User: A lone tryptophan lies in the binding site on Crl, the sigma factor-binding protein of Enterobacterales. What suits the surface around it?

Crl sequence: MGLKSRLIKRFASLGPYLREDQCGDNRFFFDCLAVCVSIKPAPETREFWGWWLELDAQEQTLFYSYRFGLFDKAGNWLDEPIKEPEVQTKVRTTQQDFHIRLKNLVQELEPPFSLSERP

Starting minibinder: SGVSESQKAQLRELLKELKAMNDPEFAEALKEVVIDILEKLLGGATKASVAAIIRFLSQMPGSYDPIVKRIIRVLEQ

A model of the two together, with the target as the first chain:
Amino acid sequence: MGLKSRLIKRFASLGPYLREDQCGDNRFFFDCLAVCVSIKPAPETREFWGWWLELDAQEQTLFYSYRFGLFDKAGNWLDEPIKEPEVQTKVRTTQQDFHIRLKNLVQELEPPFSLSERP
Amino acid sequence: SGVSESQKAQLRELLKELKAMNDPEFAEALKEVVIDILEKLLGGATKASVAAIIRFLSQMPGSYDPIVKRIIRVLEQ
Repeated sequence: MGLKSRLIKRFASLGPYLREDQCGDNRFFFDCLAVCVSIKPAPETREFWGWWLELDAQEQTLFYSYRFGLFDKAGNWLDEPIKEPEVQTKVRTTQQDFHIRLKNLVQELEPPFSLSERP
Repeated sequence: SGVSESQKAQLRELLKELKAMNDPEFAEALKEVVIDILEKLLGGATKASVAAIIRFLSQMPGSYDPIVKRIIRVLEQ
């Protein structure tokens, strides 16, 4: 039985962040809309500052890589730099809060996983 | 319009659930955009087709959340 089958529901419980259709047996993908760029456009065309996370499993270690940028109106994450300090802080706070929940979850798994930053 | 009265009744209930949600793990920006979509659908003010709204909700971060899935299911009726 693959790792995805064992863990997908556990990871989905971390909130609305897991993209189940982008996960594989040793790979998990999360993303988060943290700050709306502008409320002026129609809601279905708005863009957001946020982050995405790749987890790669090797043995009992999950290697994580966070990236930060723009979720554009076409539905793509772009590595666009966040220039406004207030926005940077809000985005970072949401990512840090999520990371704490992720760390607690993986430590509770049986057997538990280590969580390490991807080199 | 693209949304029936039966669909609107269901969306009104989901909007109430969403507004009453006090889950700190649910991203505020996500909650706000979904609320705005529902309010525009219920008010008949959307320029986008129902199909375009379903596409947005299905492809955005948070699309696998149970309340978002329930909204999509209603729109697909």

Reply: The binder's second helix lies against Crl's P43 and F48, while its loops meet Crl's P16 and reach that tryptophan, W77. All structures here are models, and the binding outcomes are predicted from them, not measured.

User: What does P61F do to the binder?

Reply: Predicted binding is far weaker. This loop proline nestles among Crl's D31, L33, F71 and W77, and phenylalanine leaves no reliable placement. The larger ring probably does not fit.

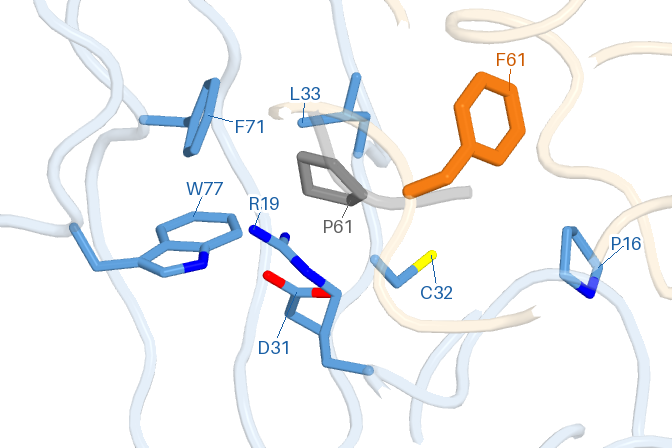
P61F laid onto the earlier pose, with the old side chain gray, the new orange, and Crl's residues, including L33, F71 and W77, blue. These views use one predicted model apiece and draw its polar contacts as dashes; a bond that most other predictions lack is treated as absent in the text.

User: And Y64N, in the same loop?

Reply: It greatly weakens predicted binding. The tyrosine rests against Crl's E20 and D21 and hydrogen-bonds to the D21 backbone. With asparagine the complex is uncertain, suggesting that the starting design relies on those contacts.

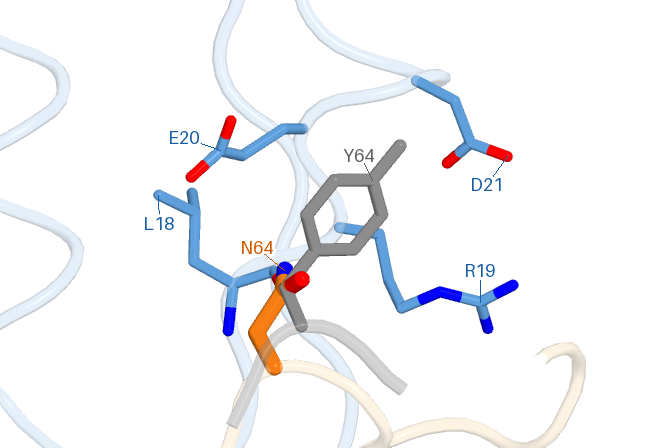
Y64N beside Crl's E20 and D21.

User: What about reversing a charge with E25K?

Reply: Predicted binding is stronger, and this variant becomes the current lead. The loop residue loses its salt bridge to Crl's R101 but still touches it, keeps its backbone hydrogen bond to Crl's Y17, and adds a bond to the target's S13 backbone. Binder M60 also gains a backbone bond to Crl's R19. The new bonds may outweigh the lost charge pair.

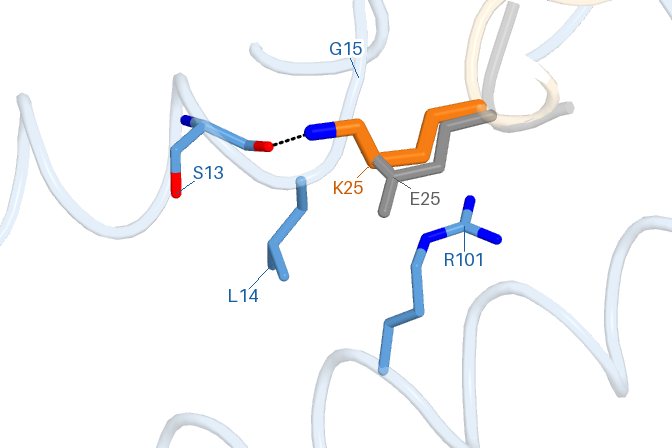
E25K near Crl's S13 and R101.

User: How does S63E fare?

Reply: Its predicted binding falls far below the current lead's. The loop serine only grazes Crl's R19, and the variant has no dependable pose, so the contacts do not explain the loss.

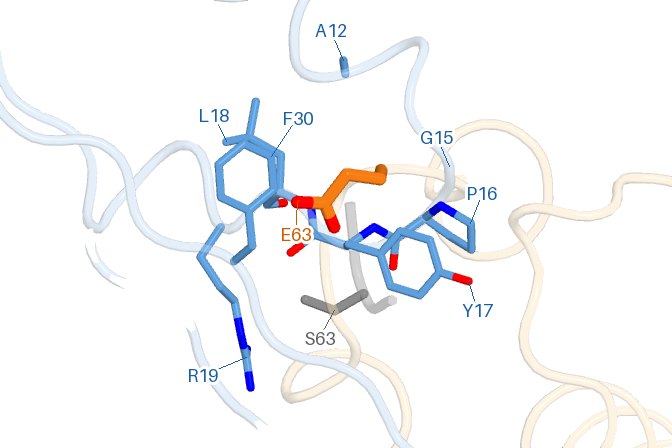
S63E laid onto the earlier pose, near Crl's P16, Y17 and R19.

User: What happens with V33R?

Reply: Binding is predicted to be much weaker. This second-helix valine meets Crl's P43 and F48, a nonpolar patch that probably suits a long, charged arginine poorly. No clear bound arrangement emerges.

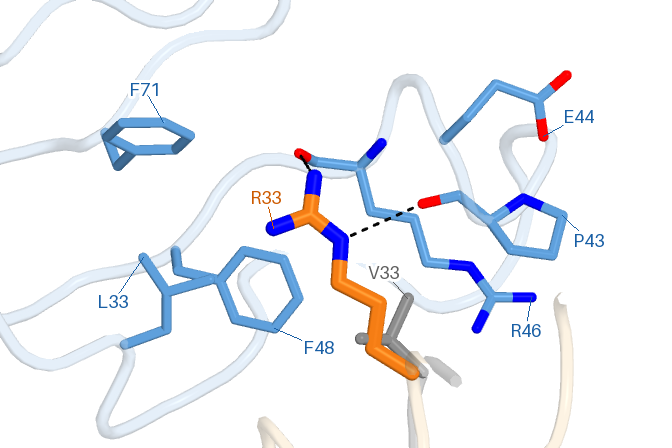
V33R beside Crl's P43 and F48.

User: And M60F?

Reply: Predicted binding weakens sharply. The loop methionine bonds to Crl's R19 through its backbone, and the variant cannot be placed with confidence. A rigid ring may be harder to accommodate than a flexible chain.

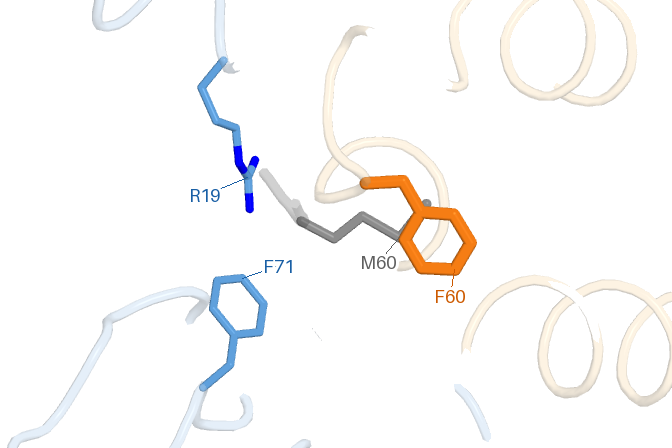
M60F with Crl's R19 and F71.

User: What does P61N do?

Reply: It makes predicted binding far weaker. In the current lead, proline fits against Crl's D31, C32, L33, F71 and W77, while asparagine gives no trustworthy pose. Since both aromatic and polar replacements suffer, proline's compact shape and backbone restraint probably matter.

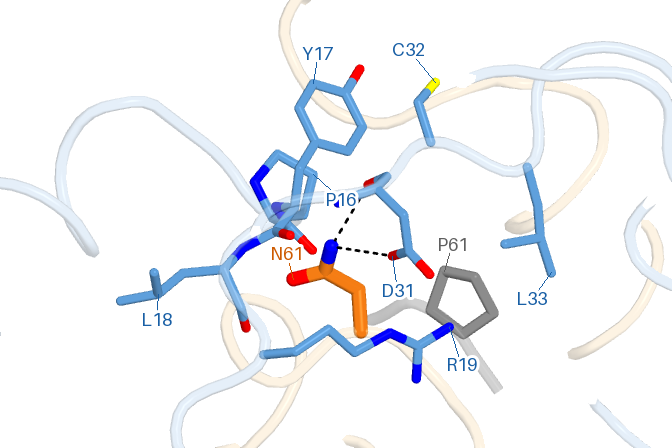
P61N near Crl's D31, C32 and L33.

User: How about F26V?

Reply: Predicted binding is about the same, so the change is not kept. Valine preserves this loop position's contact with Crl's P16, suggesting that a smaller nonpolar group is enough.

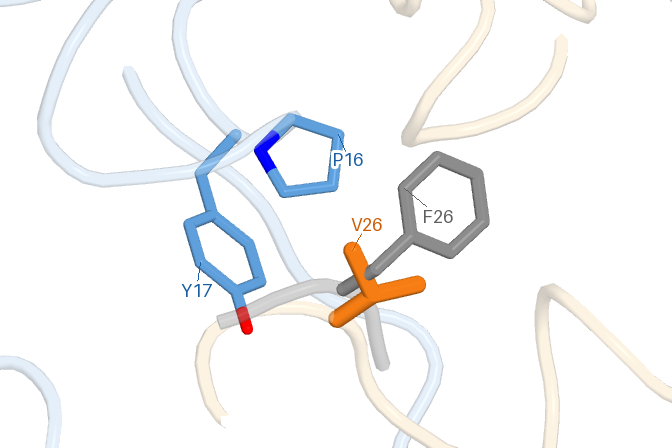
F26V beside Crl's P16 and Y17.

User: And Q59E, in the third helix?

Reply: It leaves predicted binding essentially level, and the current lead stands. Both residues hydrogen-bond to Crl's R19 through their backbone, which may be why the added charge matters little.

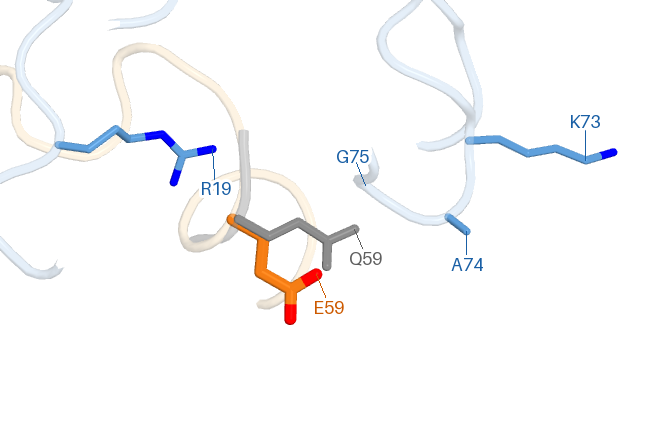
Q59E near Crl's R19 and K73.

User: What comes of A29L?

Reply: Much weaker binding is predicted. This second-helix alanine sits against Crl's F48, and with leucine the binder's position is uncertain. There may be room for little more than a methyl group.

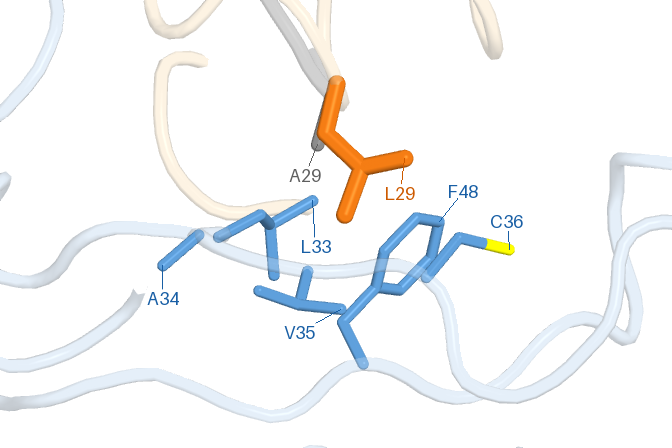
A29L laid onto the earlier pose, by Crl's A34, V35 and F48.

User: What about M60Y?

Reply: Predicted binding is far weaker. Methionine's backbone bond to Crl's R19 cannot be followed into this variant, whose pose is unreliable. As with phenylalanine, aromatic bulk may disturb the loop.

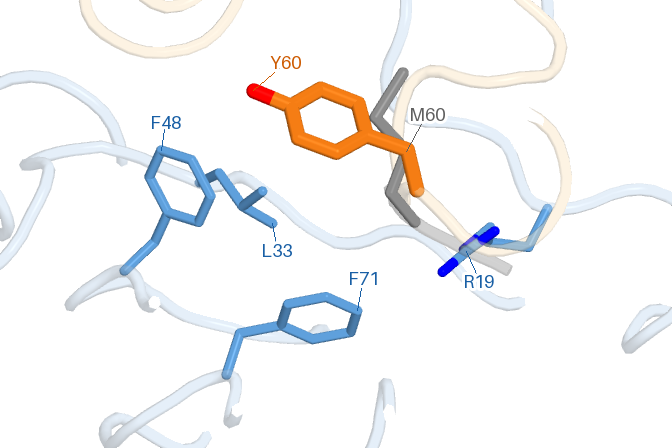
M60Y among Crl's R19, L33, F48 and F71.

User: How does Q59R compare?

Reply: It strengthens predicted binding, so the current lead now carries E25K and Q59R. Arginine retains the backbone bond to Crl's R19 and adds a hydrogen bond to the target's A74 backbone, plausibly through its longer reach. Binder K40 also gains a salt bridge to Crl's E44, and binder I53 replaces A48 against that glutamate, which may contribute.

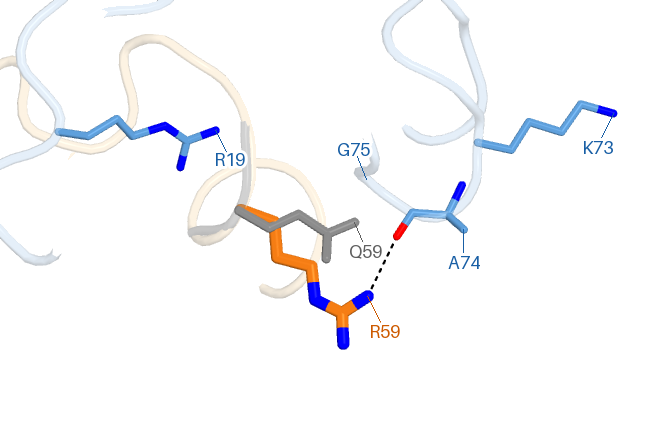
Q59R near Crl's R19 and A74.

User: And A29F?

Reply: Predicted binding drops steeply. Alanine touches Crl's A34, V35 and F48, whereas phenylalanine loses F48. Binder K25 also parts from Crl's R101, and binder V33 from Crl's P43. Together with leucine's result, this suggests that bulk here wedges the helix away.

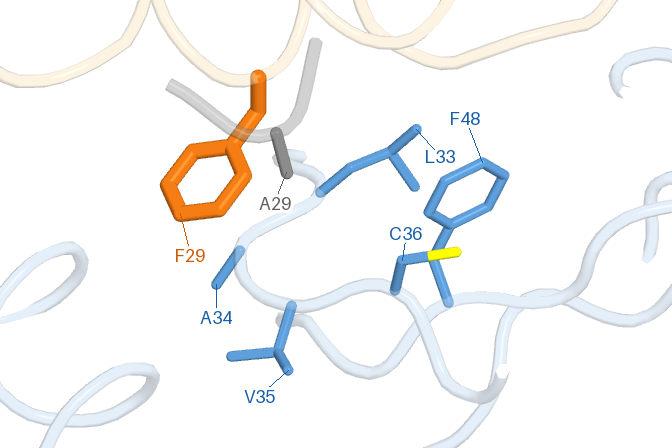
A29F beside Crl's A34, V35 and F48.

User: What does F26S do?

Reply: This variant is predicted to bind far more weakly. Serine loses the contact with Crl's P16 and only brushes its Y17. Binder P61 leaves Crl's W77, and binder K40 trades its salt bridge for a spot near the target's like-charged R46. Since valine is tolerated, nonpolar contact seems to be what position 26 needs.

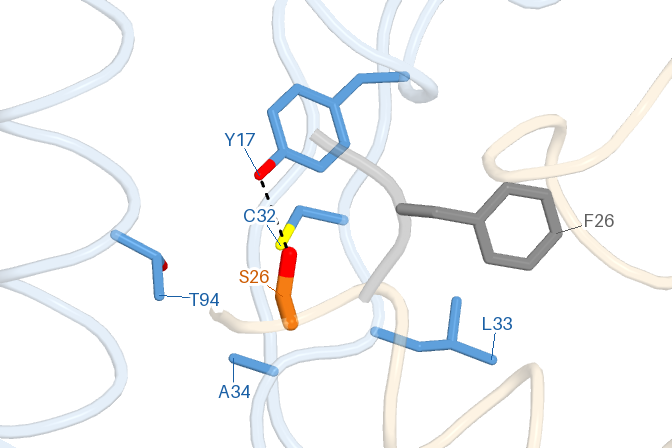
F26S with the old binder laid onto the new pose, near Crl's Y17, L33 and A34.

User: How does Y64N behave in the current lead?

Reply: Predicted binding hardly moves, and tyrosine stays. Asparagine gives up the contacts with Crl's R19, E20 and D21 but hydrogen-bonds to the target's L18 backbone. The same change is very costly in the starting design, so E25K and Q59R may make the tyrosine less necessary, though neither can be credited alone.

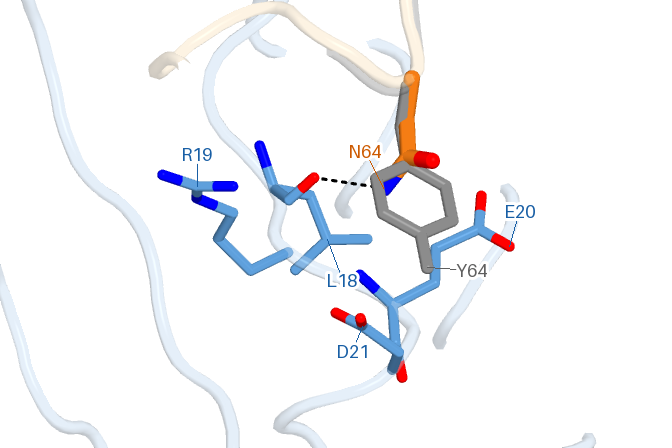
Y64N alongside Crl's L18, R19, E20 and D21.

User: And M60I?

Reply: There is no real shift in predicted binding, and the change is set aside. Methionine now touches Crl's F71, as does isoleucine, which adds a backbone bond to Crl's R19. Binder R59 loses its bond to Crl's A74, perhaps offsetting that gain.

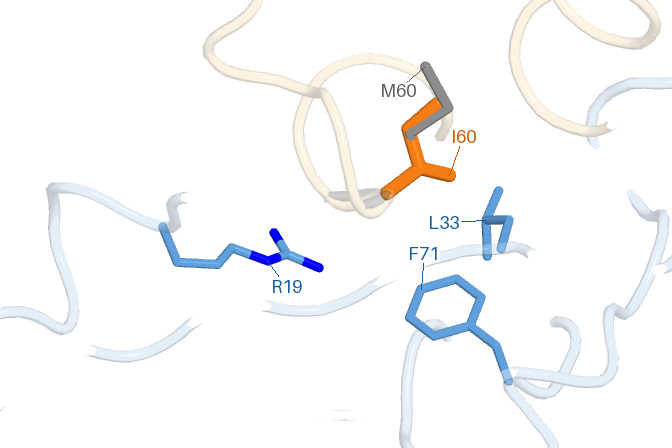
M60I near Crl's R19, L33 and F71.

User: What about M60S?

Reply: Predicted binding is again similar, so methionine remains. Even serine keeps the contact with Crl's F71. The position seems to accept smaller residues more readily than rings, although the aromatic variants come from a design without Q59R.

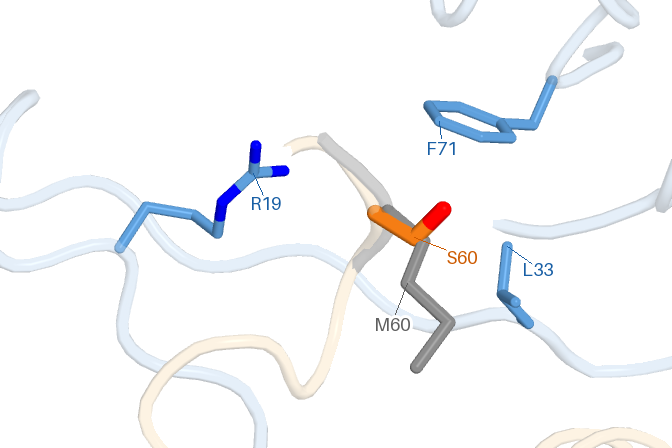
M60S with Crl's R19, L33 and F71.

User: How does K25N fare?

Reply: It roughly matches the current lead in predicted binding and is not adopted. Asparagine loses lysine's contacts with Crl's L14 and G15, keeps the backbone bond to its Y17, and hydrogen-bonds to its R101. A positive charge therefore seems unnecessary here.

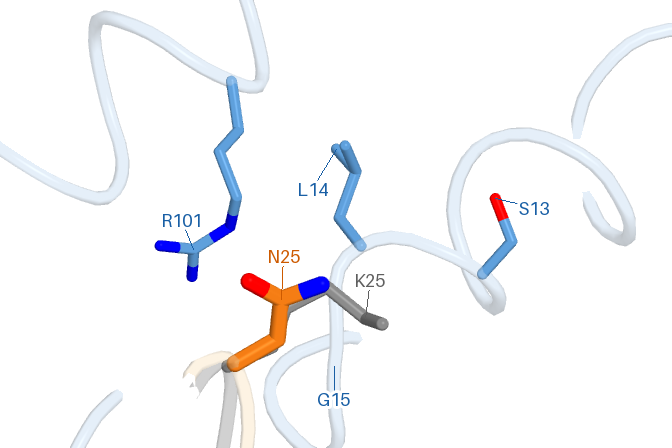
K25N near Crl's L14, G15 and R101.

User: Which design is best overall?

Reply: The variant carrying E25K and Q59R, whose predicted binding is far stronger than the start's and whose interface is modelled with confidence.

Its sequence: SGVSESQKAQLRELLKELKAMNDPKFAEALKEVVIDILEKLLGGATKASVAAIIRFLSRMPGSYDPIVKRIIRVLEQ

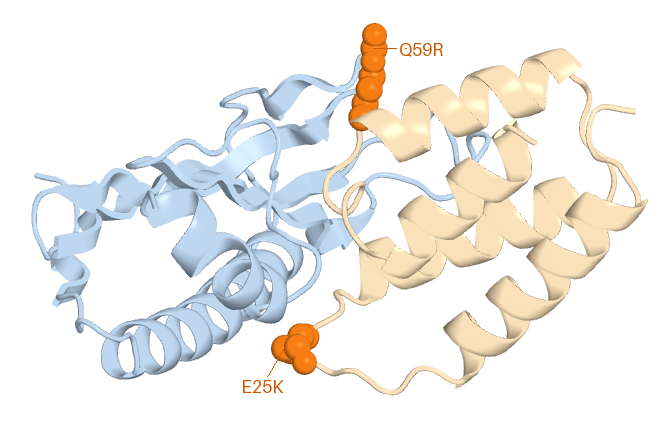
The final complex, with Crl pale blue, the binder pale orange, and the side chains from E25K and Q59R as orange spheres.

User: What does Crl want from a binder?

Reply: The predictions favor a close, largely nonpolar fit: proline at binder position 61 against Crl's L33, F71 and W77, alanine at 29 and valine at 33 near Crl's F48, and phenylalanine or valine at 26 on Crl's P16. Around these, they favor hydrogen-bond donors: lysine or asparagine at 25, and arginine at 59 reaching Crl's A74 backbone. Tyrosine is the safer choice at 64, since tolerance of asparagine depends on the rest of the binder, while 60 accepts methionine, isoleucine or serine.

They argue against bulk at 29, arginine at 33, serine at 26, aromatic rings at 60, glutamate at 63, and replacing the proline at 61.